Designing a nanobody against signal peptidase I

A lysine with an unusual job sits in the site we are considering. Signal peptidase I, here from Gammaproteobacteria, pairs it with a serine to cut signal peptides from exported proteins. Every structure and binding outcome that follows is a computer prediction based on a modelled interface, with nothing measured.

The target sequence: MGLLAAIMLAVYLANPFGTASLDPRARLLGVALYKIPSRSMEPTLQQGDFILANAARYAFADPQVGDLVVFRFPPQRSIAYVKRIAGIPGDRVRIDGGRLYVNERPVTEPYLAQQALRQPESLRMAERTVPAGQYFMLGDNRDNSNDSRYWGYVPRADLVGRVFAVWYAEDTRRIGSVR

The starting nanobody: QVQLVESGGGLVQAGGSLRLSCAASGLTFSTYFTAWFRRAPGKEREFVAAITPGVGNTYYADSVKGRFTISRDHAKNTVSLQMNSLRPEDTAVYYCAASDPFSDINPRRPSDYDYWGQGTRVTVSA

Here is the predicted structure of the unmutated complex.
């Protein structure tokens, strides 16, 4: 009668995966689904793509530089964004000559290879140290992304999950795993 | 329908101060990404300052940092630009712009903003 519903409510409230999502599928099953509304993650994700995110991932592993994540936009948490982690707690992050450096090591960013970066904030960003418990986000479409360069860091509690697949795309050849 | 109306422009001597205001109907600034741009005669629109929805993080073009302050008044539904230590180079028409934060725009690029005011002229005399 009500026993299964009571157990599911208790698990939902406990939020054992620690996801920022309020969706029962994320909290109970560890799966979050989103439609991509913008071009900020091109070429990795296209506008109109439907994606899958592992909302349980960060209960079992720490977020890493290069993870493609869904998170709640900290200035207005009713909005979900998708970006790539460019810095984890304690990292020193800077951009010089259009290249991302983390702790003075260049990061390989293959999604930039075909982009002619022109915006000043894509070409150079003075060094920032990522605060404890927070993450620095960048869009793959570097000139066309509203990300941490403009609005700052994302607390761990605002992370929904790690994106791992496109399950629908207009070009069906793009359906599958994504990194 | 969304309307943005700037006010507060005028003539001021170099070193002076001026405060621009942008009032909105049809949107609430606390839930929109808002920015000020300017256009000097014969030049392209130039980013000046922006404020995020929600908490209201602010950021500025290098040319105005330390001299200009963007702010938002929730009660009046206005965004303001306080301009101090004005220089003749600041002479331009100043525009208020807003965009739905779901659009995930480049906040420094004028073509990414959905809504624009008519502009208010600022003239800084030497």

Numbering runs sequentially along each chain, without an antibody scheme, making that pair K83 and S40. At the start, the binder's D104 in CDR3 reaches both, while its Y59 and P107 rest against target Y150. Each design is compared with the parent sequence, meaning the best so far. Changes are always in the binder.

What happens with N106->S in CDR3? Predicted binding is about the same, and the parent sequence stays. Asparagine hydrogen-bonds to the backbone of target D143, whereas serine bonds to target Q119, so one polar contact may substitute for another. Binder P53 also leaves target F73.

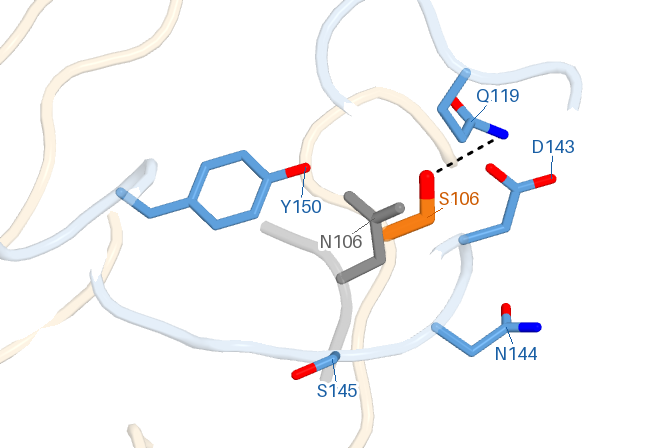
N106->S, with the old side chain gray, the new one orange, and target residues including Q119 and D143 blue. In every panel, a dashed line is a polar contact in that particular model; the discussion ignores those that don't recur across predictions.

How about F33->Y/V55->I, in CDR1 and CDR2? The modelled interaction gets much weaker. The original residues only graze target N146 and P75, respectively. The variant has no reliable pose, so contacts cannot tell us whether the added hydroxyl or the larger aliphatic group matters.

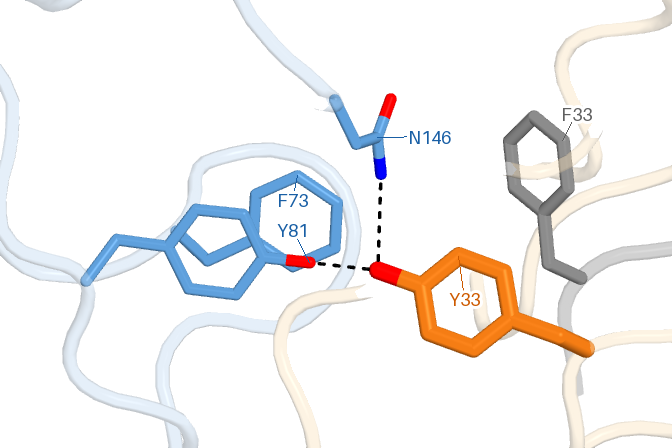
F33->Y beside target F73, Y81 and N146.

Suppose we make V55->I/S103->E, in CDR2 and CDR3? This is expected to enhance affinity greatly, and it becomes the parent sequence. I55 now packs against target P75 and shares a backbone hydrogen bond with it. Where S103 merely brushed target S38, E103 hydrogen-bonds to the target's Y34, S38 and V82 backbone, lies against P37 and Y81, and uses its own backbone to bond with K83 and N146.

Glutamate's reach and hydrogen-bond acceptors plausibly suit this polar pocket, even though binder D104 gives up its salt bridge to target K83. Since the changes arrive together, neither earns sole credit.

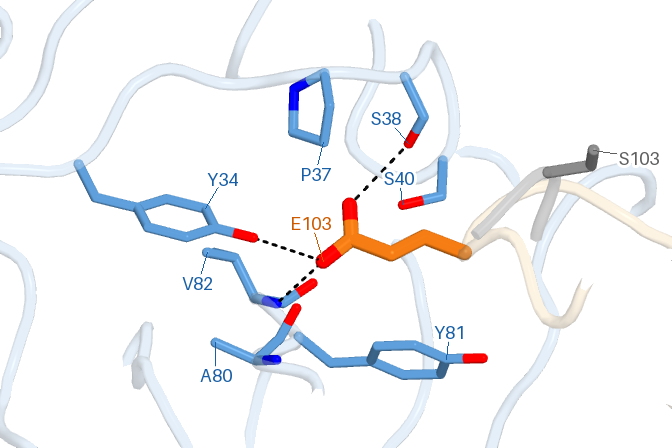
S103->E among target Y34, P37, S38, Y81 and V82, with the old binder overlaid on the new pose.

What would G54->V/D104->M do? It is predicted to weaken binding sharply. G54 in CDR2 hardly meets target P75, while D104 sits against target S38 and S40 and bonds to the R39 backbone. No dependable complex emerges. Valine might restrict the loop, or methionine might suit those polar neighbours poorly.

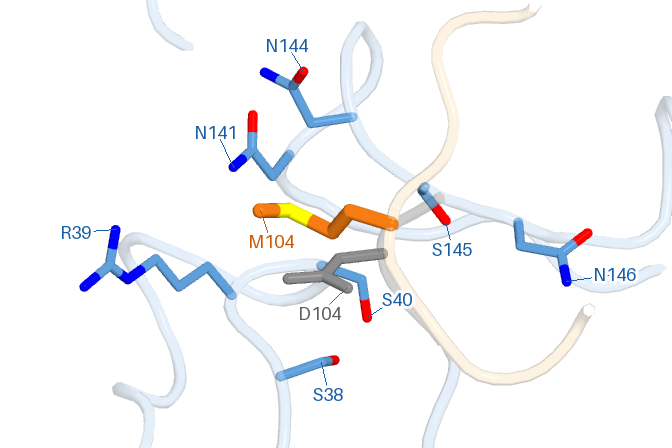
D104->M near target S38, R39, S40 and N144.

And S30->D/I105->V, in CDR1 and CDR3? The pair is expected to hurt. Position 30 goes from skimming target Q76 to having no consistent partner. I105 packs and shares a backbone bond with target N146, but valine only brushes S145 and N146, suggesting that the shorter side chain seats the loop less well.

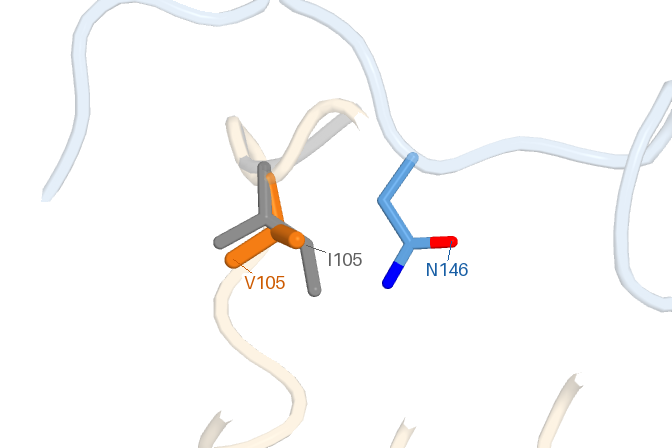
I105->V next to target N146.

Where does F33->V/D104->S take us? To a much weaker modelled interaction. In the parent sequence, F33 lies against target F73 and N146, and D104 contacts target S38 through S40. Both side chains shrink, but with no trustworthy placement of the variant, this design cannot separate their effects.

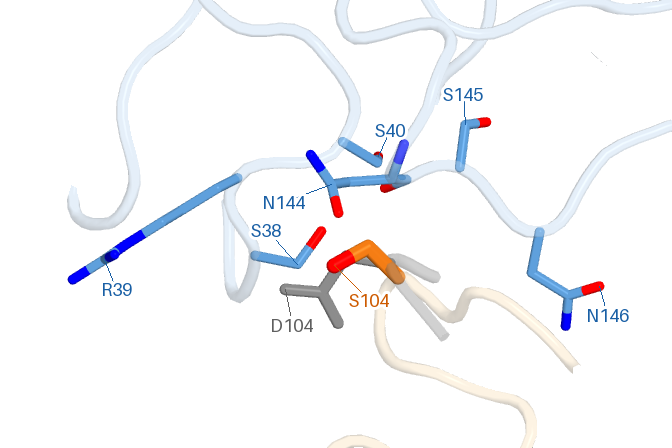
D104->S alongside target S38, R39 and S40.

What do you expect from F102->T/N106->Y, both in CDR3? Predicted affinity falls a long way. T102 keeps a backbone bond to target N146 and adds one to Y81. Y106 leans on target Y150, replacing asparagine's bonds to E121 and the D143 backbone. Despite new packing elsewhere, binder T52, N57 and Y59 lose their contacts with target P75, W151 and Y150, respectively. Perhaps the new ring displaces CDR2.

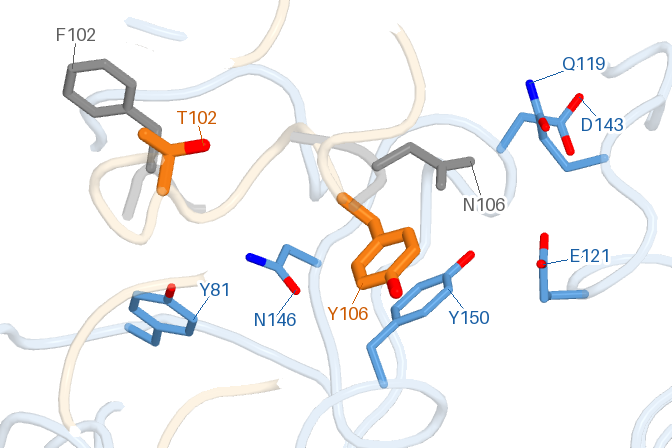
F102->T/N106->Y with target Y81, E121, D143, N146 and Y150.

What about N57->G alone, in CDR2? It is expected to reduce affinity greatly. Asparagine's hydrogen bond to the backbone of target W151 disappears, and glycine scarcely reaches Y150. Binder T52, E103 and N106 lose contacts too, so a more flexible loop may unsettle the wider interface.

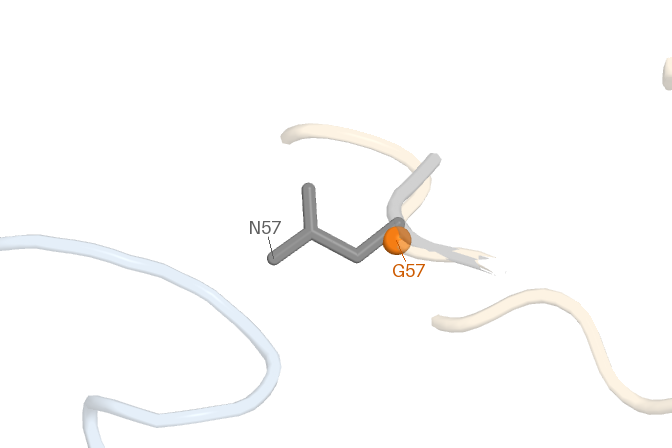
N57->G, with the old binder overlaid on the new pose and no target residue near enough to draw.

How does T31->I/Y59->K fare, in CDR1 and CDR2? The modelled interaction is far weaker. I31 gains packing against target Q76, and K59 still lies against target Y150, although binder N106 loses its bond to target E121. Lysine may be a poor replacement for an aromatic face, but the contacts do not explain so large a drop.

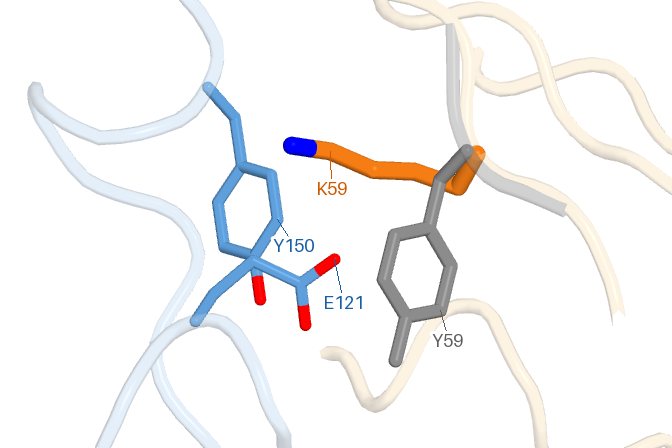
Y59->K near target E121 and Y150, with the old binder superimposed on the new pose.

What follows from T52->S, which removes a methyl group in CDR2? It is predicted to strengthen binding, and we carry it forward. Threonine rested on target P75, whereas serine packs against target Y150 and hydrogen-bonds to its backbone. Binder T31, F33 and P53 gain packing on target Q76, Y150 and P75, respectively. Some contacts go, including the bond from binder N57 to target W151, but the smaller residue seems to let the loops settle more favorably.

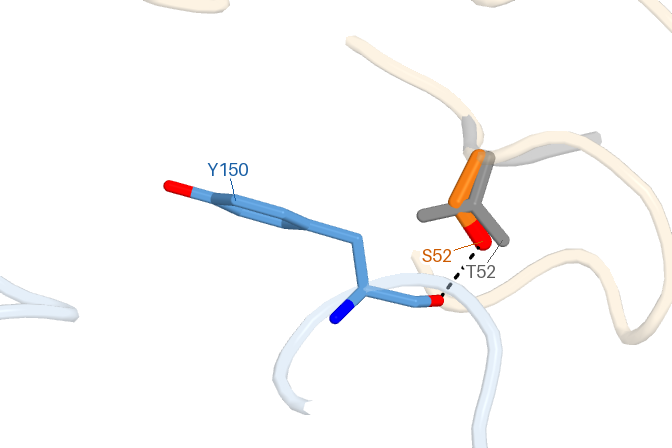
T52->S beside target Y150, with the old binder laid over the new pose.

Now what of P101->D in CDR3? It is expected to hurt badly. Proline nestles against target F73 and I79, with a backbone bond to Y81, and the variant cannot be placed with confidence. Aspartate probably puts charge on a hydrophobic patch while removing proline's restraint on the loop.

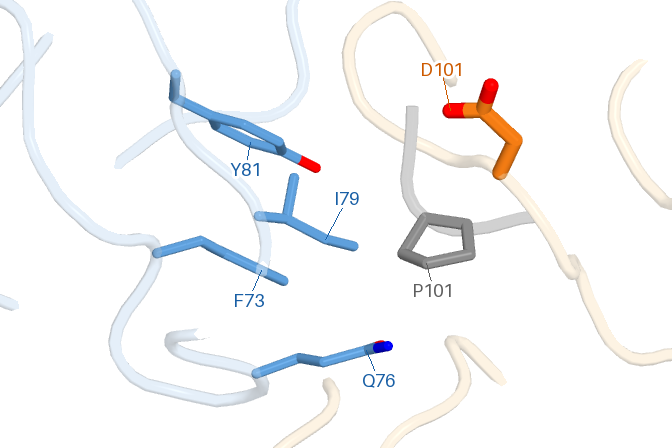
P101->D among target F73, Q76, I79 and Y81.

And if the change is P101->L/P107->G? Predicted binding is much weaker, with no settled pose. The parent sequence uses these CDR3 prolines against target F73 and I79 on one side and Y150 on the other. Leucine remains hydrophobic, so altered shape, lost rigidity or the missing side chain at 107 could each be responsible.

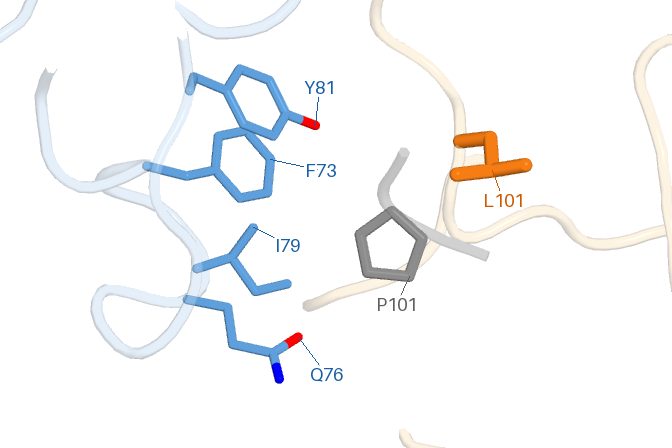
P101->L near target F73, I79 and Y81, with the variant overlaid on the earlier pose.

What does F102->A/P107->L bring to the same loop? The modelled interaction gets stronger, giving a new parent sequence. Position 102 bonds to target Y81 and N146 through its backbone, which alanine does without the ring. L107 keeps the packing on target Y150, perhaps with a better fit. Binder F33 regains target N146, and binder I105 adds a backbone bond to target N144. Either change could be responsible.

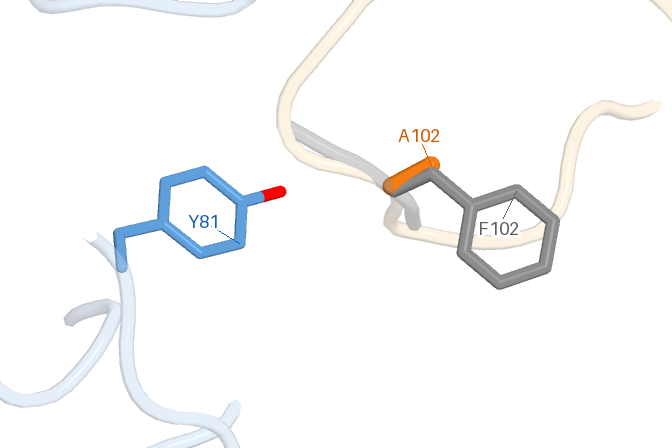
F102->A next to target Y81.

Which way does T31->S/P53->G go? It is expected to reduce affinity. S31 preserves threonine's packing and hydrogen bond with target Q76 and also reaches P75. In CDR2, proline's packing on target F73 and P75 gives way to glancing contacts, making glycine the likelier cause, though it is not tested alone.

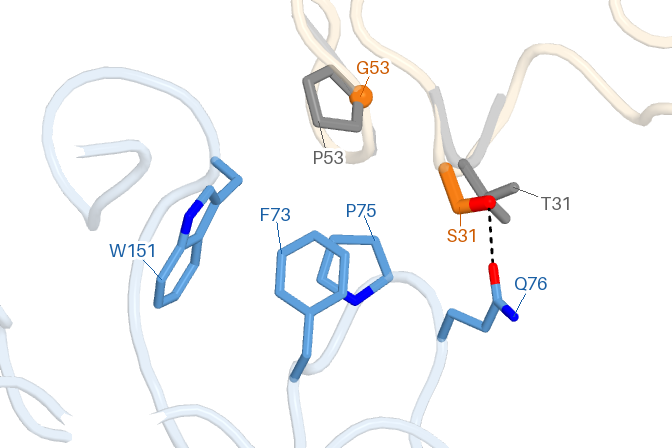
T31->S/P53->G with target F73, P75, Q76 and W151.

What if we put arginines in CDR1 and CDR3, with Y32->R/N106->R? This is expected to help, and both join the parent sequence. Position 32 has no lasting target contact before or after. Position 106 trades a hydrogen bond to target Q119 for packing on N144, which binder D104 now meets too. Arginine's long, flexible chain may suit this polar edge, although an indirect effect from R32 remains possible.

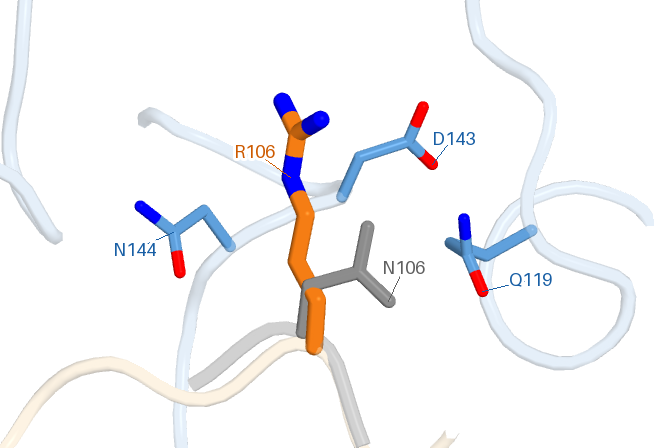
N106->R near target Q119, D143 and N144.

How would you call I55->S/E103->L? It is predicted to weaken binding. S55 exchanges packing on target W151 for a bond to the Y150 backbone. L103 only grazes target P37, losing glutamate's bonds to S40, V82, K83 and N146, and the backbone bonds of binder A102 go too. Binder D104 recovers its salt bridge with target K83, apparently without making up the difference.

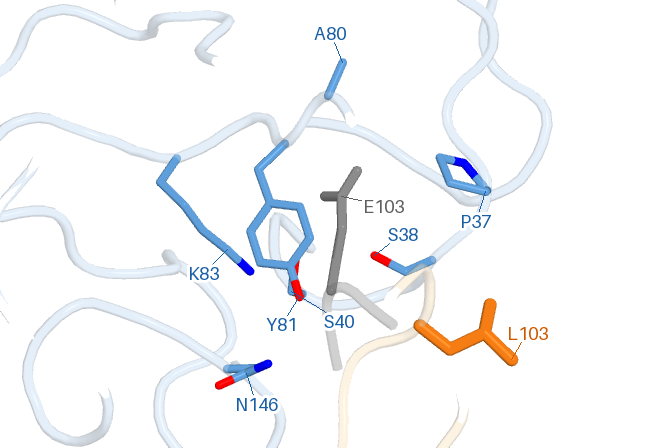
E103->L among target P37, S40, Y81, K83 and N146.

What does D104->S do by itself? Predicted affinity is essentially unchanged, so the parent sequence keeps aspartate. Serine gives up packing on target S38 and S40, but stays against N144 and bonds to the S40 backbone. The charge seems dispensable here. That casts suspicion on F33->V in the earlier pairing, although the surrounding sequence has since changed.

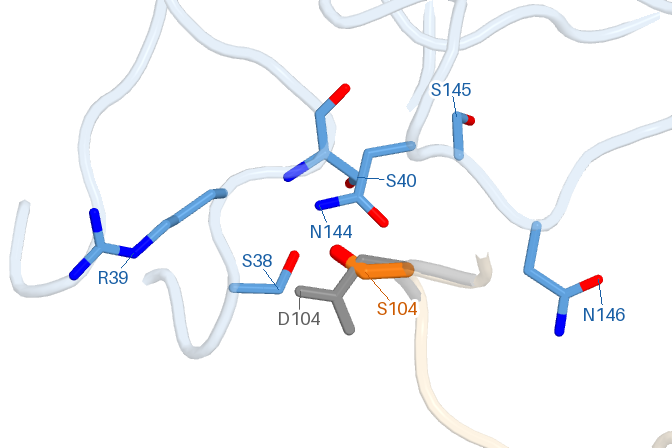
D104->S beside target S38, S40 and N144.

The best design overall carries Y32->R/T52->S/V55->I/F102->A/S103->E/N106->R/P107->L. Its interface is confidently modelled, and its predicted binding is far stronger than that of the starting nanobody.

Its sequence: QVQLVESGGGLVQAGGSLRLSCAASGLTFSTRFTAWFRRAPGKEREFVAAISPGIGNTYYADSVKGRFTISRDHAKNTVSLQMNSLRPEDTAVYYCAASDPAEDIRLRRPSDYDYWGQGTRVTVSA

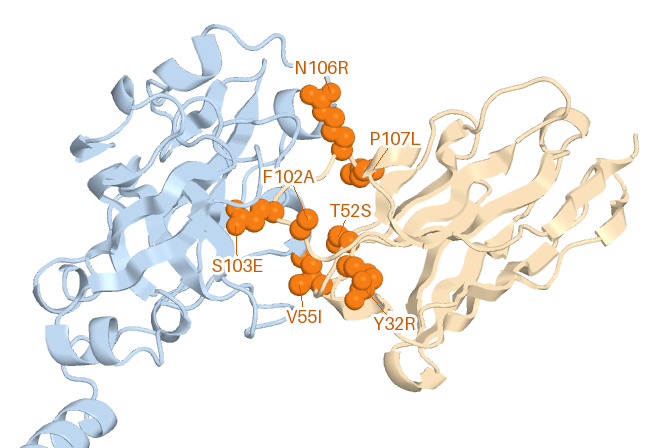
The whole final complex, with the target pale blue, the binder pale orange, and side chains that differ from the start as orange spheres.

So what does this target want? The predictions favor a CDR3 that places glutamate at 103 into the pocket around target S40, Y81 and K83, supported by backbone bonds from its neighbours. They favor proline at binder position 101 against target I79, and isoleucine at 105 against target N146. Binder position 102 can be small, 104 accepts aspartate or serine, and 106 accommodates arginine. Binder R108, never varied, forms a salt bridge with target E121.

Around target Y150, the predictions favor aromatic F33 and Y59, small polar S52, hydrogen-bonding N57 and hydrophobic L107 on the binder. Nearby, binder P53 covers target F73 and P75, and binder I55 meets target W151. The clearest things to avoid are aspartate at 101 and glycine at 57. With less certainty, because they come from paired changes, the predictions also discourage replacing F33 or Y59, putting glycine at 53 or 107, and introducing hydrophobic side chains at 103 or 104 or tyrosine at 106.